# Antibody Fv variants against an NTF2-related export protein

The target is an NTF2-related export protein from Mortierellaceae.

Target sequence: MSDPLRAHIEIAATAADQFMNVYYNLHDTKREFLGRLYRDSSAILWNGNAYSGVKPFSEFIEKLPKSEHTVECYDAHPLPTADPNGAASLILNVSGTVQYKNEKSKRVFSQCFVLSMEGTSGTFYIWSDCFRFV

Starting Fv, with each chain numbered sequentially: VH: QVQLVQSGAEVKKPGASVKVSCKASGYTSTDYAINWMRQAPGQGLEWMGWIRIANGETTYADKFQGRVTFTLDTSISTAYMELSRLRSDDTAVYYCARAHVRRKAFEYWGQGTLVTVSS VL: DVVMTQSPLSLPVTLGQPASISCRSSQSPGYEFTFIQLHWYLQKPGQSPQLLIYLISNRFSGVPDRFSGSGSGTDFTLKISRVEAEDVGVYYCMQDYRGISTFGQGTKLEIK

Here is the predicted structure of the unmutated complex.
Amino acid sequence: MSDPLRAHIEIAATAADQFMNVYYNLHDTKREFLGRLYRDSSAILWNGNAYSGVKPFSEFIEKLPKSEHTVECYDAHPLPTADPNGAASLILNVSGTVQYKNEKSKRVFSQCFVLSMEGTSGTFYIWSDCFRFV
Amino acid sequence: QVQLVQSGAEVKKPGASVKVSCKASGYTSTDYAINWMRQAPGQGLEWMGWIRIANGETTYADKFQGRVTFTLDTSISTAYMELSRLRSDDTAVYYCARAHVRRKAFEYWGQGTLVTVSS
Amino acid sequence: DVVMTQSPLSLPVTLGQPASISCRSSQSPGYEFTFIQLHWYLQKPGQSPQLLIYLISNRFSGVPDRFSGSGSGTDFTLKISRVEAEDVGVYYCMQDYRGISTFGQGTKLEIK
Repeated sequence: MSDPLRAHIEIAATAADQFMNVYYNLHDTKREFLGRLYRDSSAILWNGNAYSGVKPFSEFIEKLPKSEHTVECYDAHPLPTADPNGAASLILNVSGTVQYKNEKSKRVFSQCFVLSMEGTSGTFYIWSDCFRFV
Repeated sequence: QVQLVQSGAEVKKPGASVKVSCKASGYTSTDYAINWMRQAPGQGLEWMGWIRIANGETTYADKFQGRVTFTLDTSISTAYMELSRLRSDDTAVYYCARAHVRRKAFEYWGQGTLVTVSS
Repeated sequence: DVVMTQSPLSLPVTLGQPASISCRSSQSPGYEFTFIQLHWYLQKPGQSPQLLIYLISNRFSGVPDRFSGSGSGTDFTLKISRVEAEDVGVYYCMQDYRGISTFGQGTKLEIK
């Protein structure tokens, strides 16, 4: 329990588990609120298309058909920090499938998030989001 | 093995102050904070605040803001909690505990210090 | 402020039987993501509290594997698969939120 790296890994794993309980459920059932997980500074890439700002990204996502995501696996790891007393950040890799209501087949996806805590508040936001169909 | 050893029991009159010490044995890392709790007789645990070992930054629970002060003497691995303007309802066992600043679980606890406030 | 509500407050259990303690956070879920750090402690009679479970489900060093923690959102559970005499005491959950730690009221576990 005295290994600083172990503590950081445990925090990242716990935060990732909690985030995973929220993100895809929100995307699938309350998509109009998904933008609240992002900031205007978030770096967003969706199948190679960059989005700048929460509003343009929200408008894009809301036009997608109704979805049902199934997460197959995910891994999380803390990001290195120069300030051990600074805000926590983690990388989260997700693989799974998504079923769109207007399509007969599921699509395989890969999604990578960088989550960053605002100060020491305990509130995480999506610093970076890279999504693509595989 | 980490141990936290606290100063002995105190008897105080209302209006006085008390200063409880908490000495950590063994290696000290800057990734930790000392937390202070109290437990009135027959009651549950109440968090009073914490002090970060790396920089002495403090956070006090609202109930104690203005009456409690945490300090460190890193040369002797000792944290202090001073509570002023004591009242009879401050009678309690006071605990220190060490927590990693990120996980914030109280991994190791001192033995407790009984502070009795009576006229 | 966050309030942590434990249930039950008194828990008589027959030796060798399972026990379960609930803990609920009053933290209102929003549509932003807020990380919850939830820990469990045991205070045996006449002793200082000791850490049992940290970050919802991780057993602290030396804690028997009959103890397990689970939960998500605002609802958390500590389970003891087979209660032993040494498990008697008061169990506290604790949440850290924005640097403020809050204990539940405690659950007194007794052998009946």

All structures and effects on binding here are computed predictions, not measurements.

## Step 1: light Y31L

Light Y31, in CDR-L1, rests against target L26, K30, F33 and R36. Y31L is expected to leave affinity about where it was, so the starting design remains the incumbent.

The leucine keeps only the contact with target R36. Elsewhere, heavy R102 reaches target A88, and light E32 comes near the like charge of target E118. The ring's wider footprint appears dispensable.

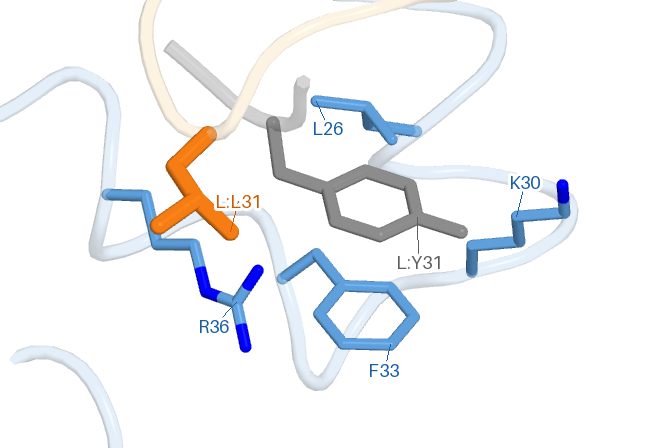
Light Y31L beside target L26, K30, F33 and R36, with the old side chain gray, the new one orange and target residues blue. Here and below, any dashes link polar atoms that lie close in one sampled model; some don't hold up in repeat predictions, and the text doesn't count them.

## Step 2: light T34R

Light T34, in CDR-L1, only grazes target Q18, G122 and T123. With T34R, the Fv is predicted to bind about as strongly, and the incumbent stays.

Arginine skims the same residues, so its length and charge seem to find no partner.

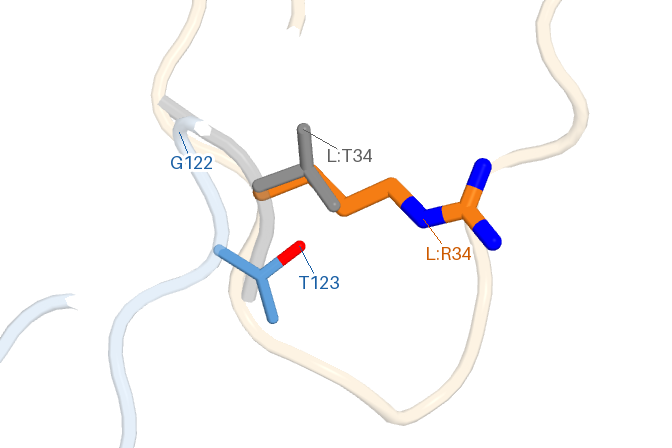
Light T34R with target G122 and T123.

## Step 3: light Y31R and light E32M

Light Y31 contacts target L26, K30, F33 and R36, while its neighbour E32 lies against target T123. Relative to the incumbent, Y31R with E32M makes the modelled interaction far weaker, and both are dropped.

The complex is too uncertain to read new contacts from. Adding a positive charge and removing a negative one near target K30 and R36 may be unfavorable, but neither change can be blamed alone.

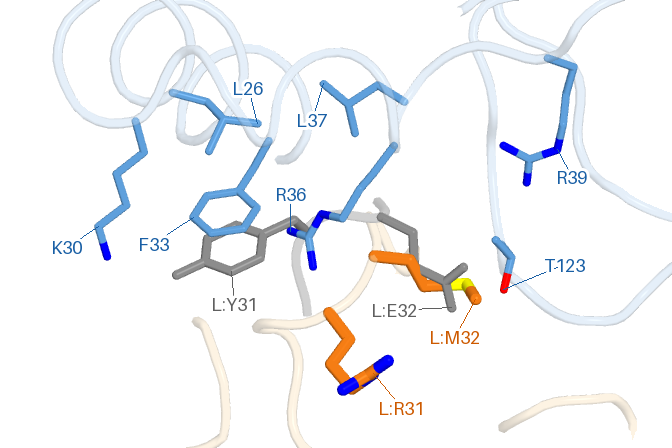
Light Y31R and E32M with target K30, F33, R36, R39 and T123.

## Step 4: light Y54W

Light Y54, a framework residue, touches and hydrogen-bonds to target E10. Y54W leaves the Fv a roughly equal binder in the prediction and is not kept.

Tryptophan loses the hydrogen bond but covers target M1, A7 and E10. Light L55 and N58 gain contacts with target T14 and E10, respectively, and light R98 forms a backbone hydrogen bond with target S121. Meanwhile, heavy R103 loses its salt bridge to target E10, heavy H100 leaves target A7, and light E32 leaves target T123. The gains and losses plausibly cancel.

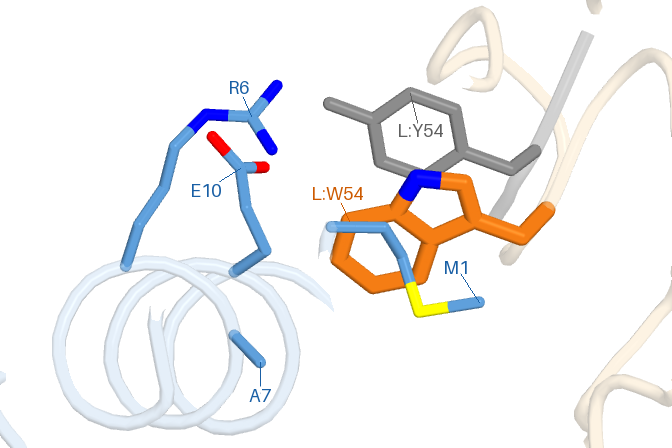
Light Y54W with target M1, R6, A7 and E10.

## Step 5: heavy D31F

Heavy D31, in CDR-H1, makes only glancing contact with target P4. Computed binding for D31F versus the incumbent: about equivalent, so the change is not kept.

Phenylalanine settles against target P4 and P84, and heavy H100 also reaches target P4. This added nonpolar contact may be too peripheral to matter.

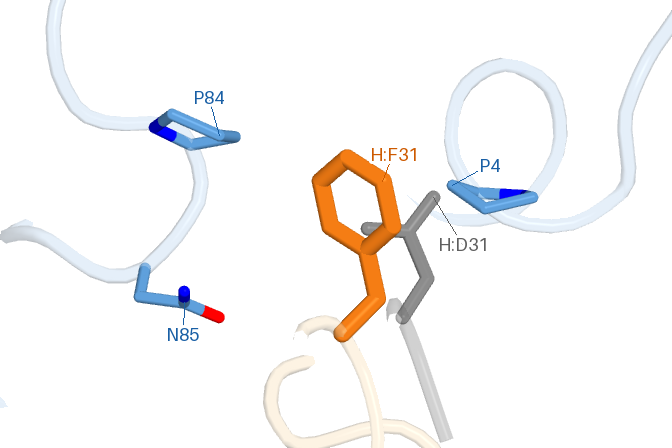
Heavy D31F with target P4, P84 and N85.

## Step 6: light I56T

Light I56, in CDR-L2, brushes target T14 and Q18. I56T is expected to leave affinity essentially intact, and the incumbent stands.

Threonine sits just as loosely, while light L55 picks up target T14. Position 56 probably contributes little with either side chain.

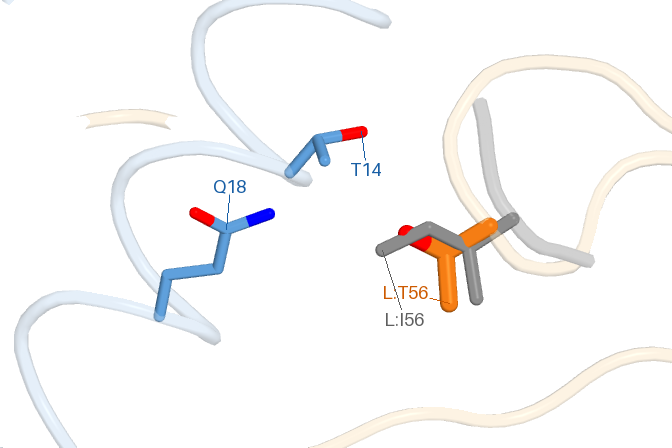
Light I56T with target T14 and Q18.

## Step 7: light F33M

Light F33, in CDR-L1, nestles among target A15, Q18, F19 and F124, and shares a backbone hydrogen bond with the last. If the Fv carries F33M, it is predicted to bind about as strongly. The incumbent keeps phenylalanine.

Methionine retains the backbone bond and contacts target F19, V22, L37 and F124. A flexible hydrophobic side chain can apparently stand in for the ring.

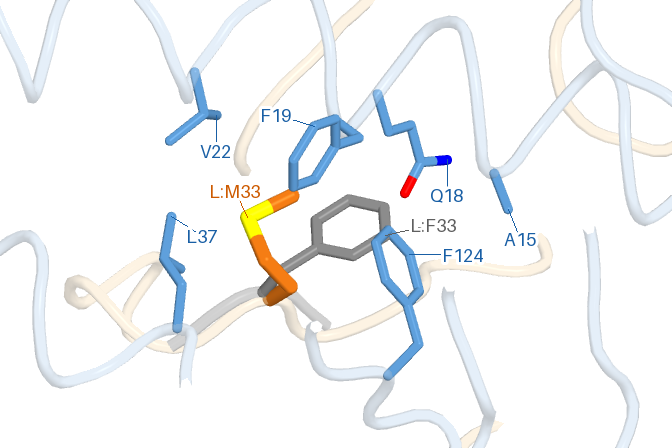
Light F33M with target A15, Q18, F19, V22, L37 and F124.

## Step 8: light F33Q and light F35S

Light F33 covers target A15, Q18, F19 and F124. Light F35 lies against target I11, T14, A15, Q18, G122 and F124, with a backbone hydrogen bond to G122. Relative to the incumbent, F33Q with F35S makes the predicted interaction far weaker, and the pair is discarded.

No reliable binding geometry emerges. Two polar replacements probably leave this largely hydrophobic surface poorly covered, though their separate costs are unknown.

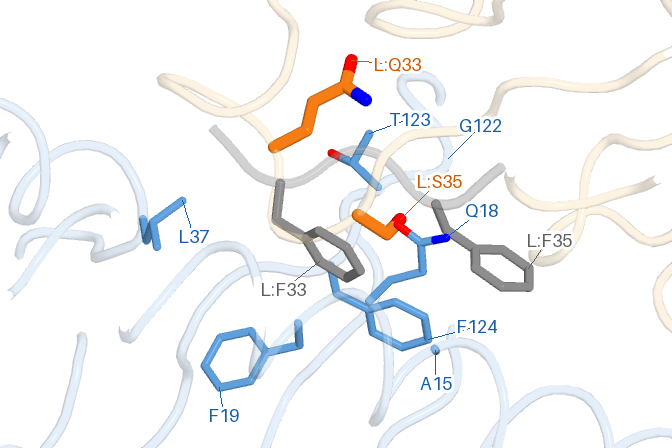
Light F33Q and F35S with target A15, Q18, F19, G122 and F124.

## Step 9: heavy Y32F and light E32T

Heavy Y32, in CDR-H1, has no consistent contact with the target, and light E32 leans on target T123. Together, heavy Y32F and light E32T leave the Fv a weaker predicted binder, and neither is kept.

Heavy F32 also lacks a stable contact, light T32 just grazes target R36 and L37, and heavy R102 gains target A88. As in step 3, losing the glutamate near basic target residues is a plausible cause, but neither step isolates it.

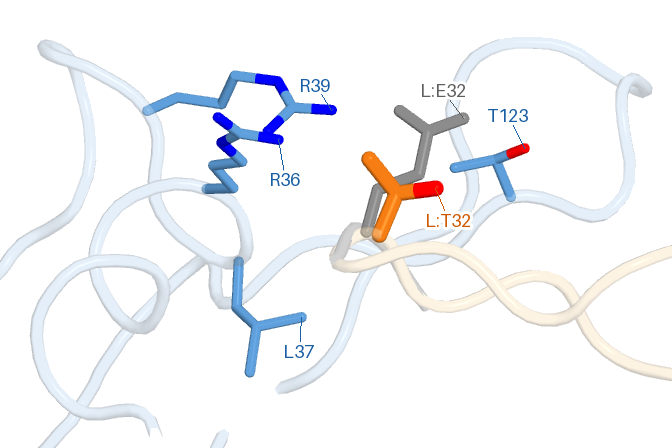
Light E32T with target R36, L37, R39 and T123.

## Step 10: light L55Y

Light L55, in CDR-L2, sits against target E10 and I11. Computed binding for L55Y versus the incumbent: worse, so leucine stays.

Tyrosine holds target I11 but loses E10. The larger, stiffer side chain may fit poorly against this helix.

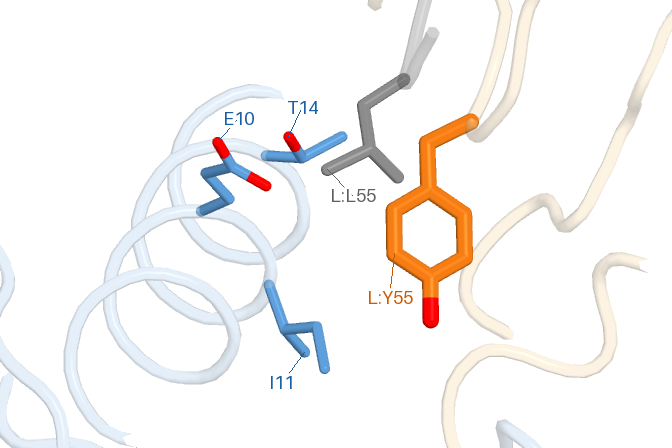
Light L55Y with target E10, I11 and T14.

## Step 11: heavy R102L and light Q37R

Heavy R102, in CDR-H3, lies against target H8 and hydrogen-bonds to it and to the backbone of target P84. Light Q37, in CDR-L1, has no lasting target contact. R102L with Q37R is expected to raise affinity greatly, and this variant becomes the incumbent.

Heavy L102 tucks among target H8, I11, A87, A88 and M117, while light R37 hydrogen-bonds to the backbone of target T120 and S121. Heavy R103 now lies near target R6, a possible repulsion. Leucine likely suits its mostly nonpolar patch, and the new arginine has the reach to donate bonds to the loop's carbonyls. Either change, or both, could account for the gain.

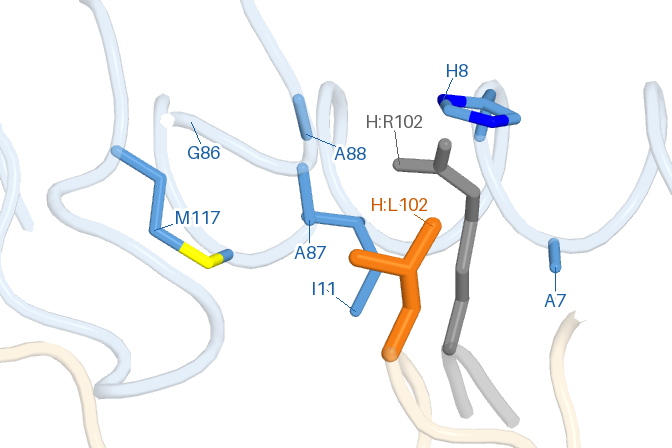
Heavy R102L with target H8, I11, A87, A88 and M117.

## Step 12: light Y54H

Light Y54 still rests on target E10 and hydrogen-bonds to it. With Y54H, the Fv is predicted to bind about as strongly as the new incumbent, which is retained.

Histidine preserves the hydrogen bond but gives up the close packing. Taken with step 4, this suggests that several aromatic side chains serve here.

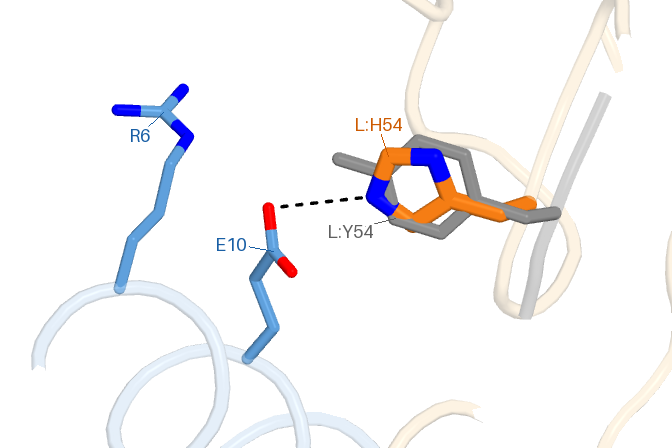
Light Y54H with target R6 and E10.

## Step 13: heavy R52G

Heavy R52, in CDR-H2, scarcely reaches target T120. Relative to the incumbent, R52G makes the modelled interaction neither clearly stronger nor weaker, and it is not adopted.

Glycine makes no persistent contact, so the arginine probably adds little to the interface.

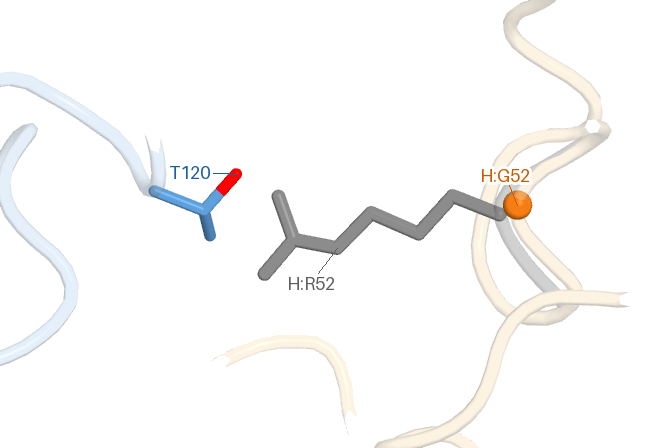
Heavy R52G with target T120.

## Step 14: light Y31K

Light Y31 spans target L26, K30, F33 and R36. Y31K leaves the Fv a stronger predicted binder and joins the incumbent.

Lysine touches only target R36. The contacts do not explain the gain: both residues are positive, and leucine kept the same contact without benefit in step 1, although in a different background.

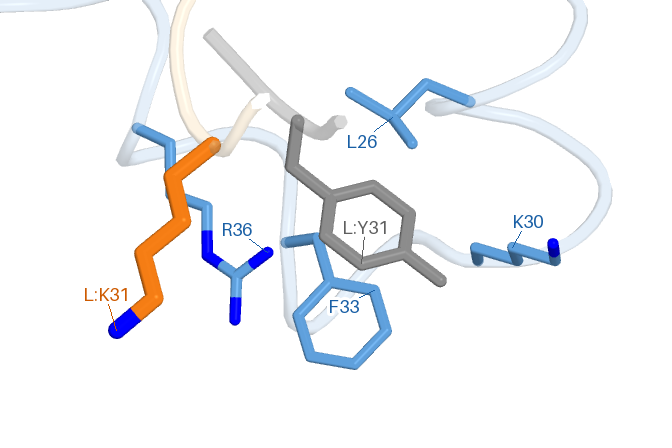
Light Y31K with target L26, K30, F33 and R36.

## Step 15: light F35I

Light F35 contacts target I11, T14, A15, Q18, G122 and F124, and bonds backbone to backbone with G122. Computed binding for F35I versus the incumbent: better, so the change is carried forward.

Isoleucine keeps all of this except target T14. Light R37 now meets target I11, while light L55 loses it. The compact, branched side chain may let CDR-L1 settle more closely against the target.

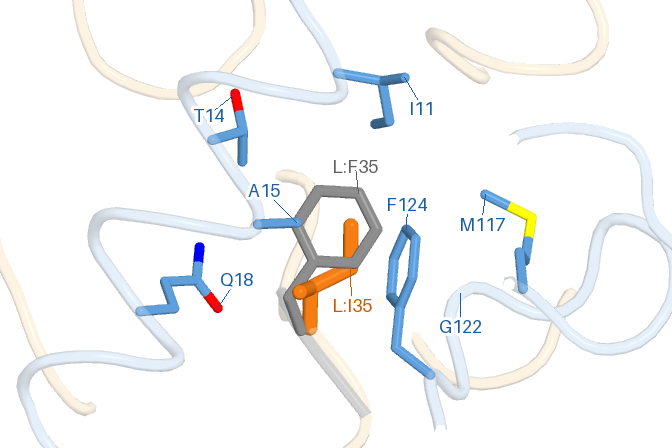
Light F35I with target I11, T14, A15, Q18, G122 and F124.

## The best design and what the target wants

The best design carries heavy R102L with light Y31K, F35I and Q37R, and is predicted to bind far more strongly than the start.

Final Fv: VH: QVQLVQSGAEVKKPGASVKVSCKASGYTSTDYAINWMRQAPGQGLEWMGWIRIANGETTYADKFQGRVTFTLDTSISTAYMELSRLRSDDTAVYYCARAHVLRKAFEYWGQGTLVTVSS VL: DVVMTQSPLSLPVTLGQPASISCRSSQSPGKEFTIIRLHWYLQKPGQSPQLLIYLISNRFSGVPDRFSGSGSGTDFTLKISRVEAEDVGVYYCMQDYRGISTFGQGTKLEIK

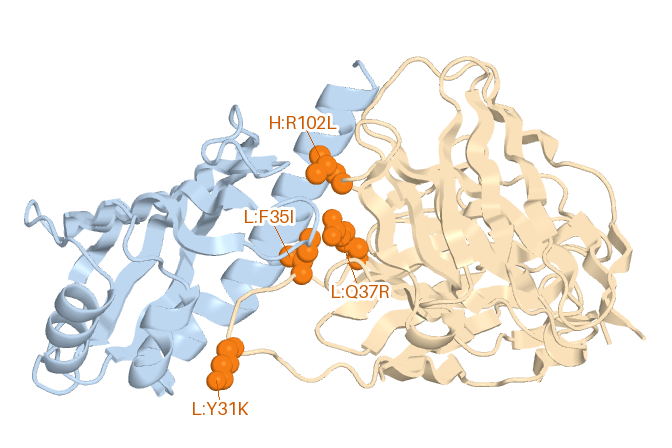
The whole final complex, with the target pale blue, the Fv pale orange and side chains that differ from the start as orange spheres.

The predictions favor hydrophobic side chains in CDR-L1 over the surface around target A15, F19 and F124. Phenylalanine or methionine serves at light 33, and isoleucine is preferred to phenylalanine at light 35. The backbone at these positions bonds to target F124 and G122.

They also favor leucine at heavy 102, against target I11 and M117, together with arginine at light 37, bonding to the backbone of target T120 and S121. These two are assessed only as a pair. Lysine is favored at light 31 for unclear reasons.

Two charges look worth keeping, though neither is changed alone. In the final model, light E32 forms a salt bridge with target R39 despite the nearby target E118, and heavy R103 pairs with target D3 and E10.

The changes tried at light 34, 54 and 56 and heavy 31 and 52 make little predicted difference. The predictions disfavor making light 33 and 35 polar together, placing tyrosine at light 55, and both combinations that remove light E32.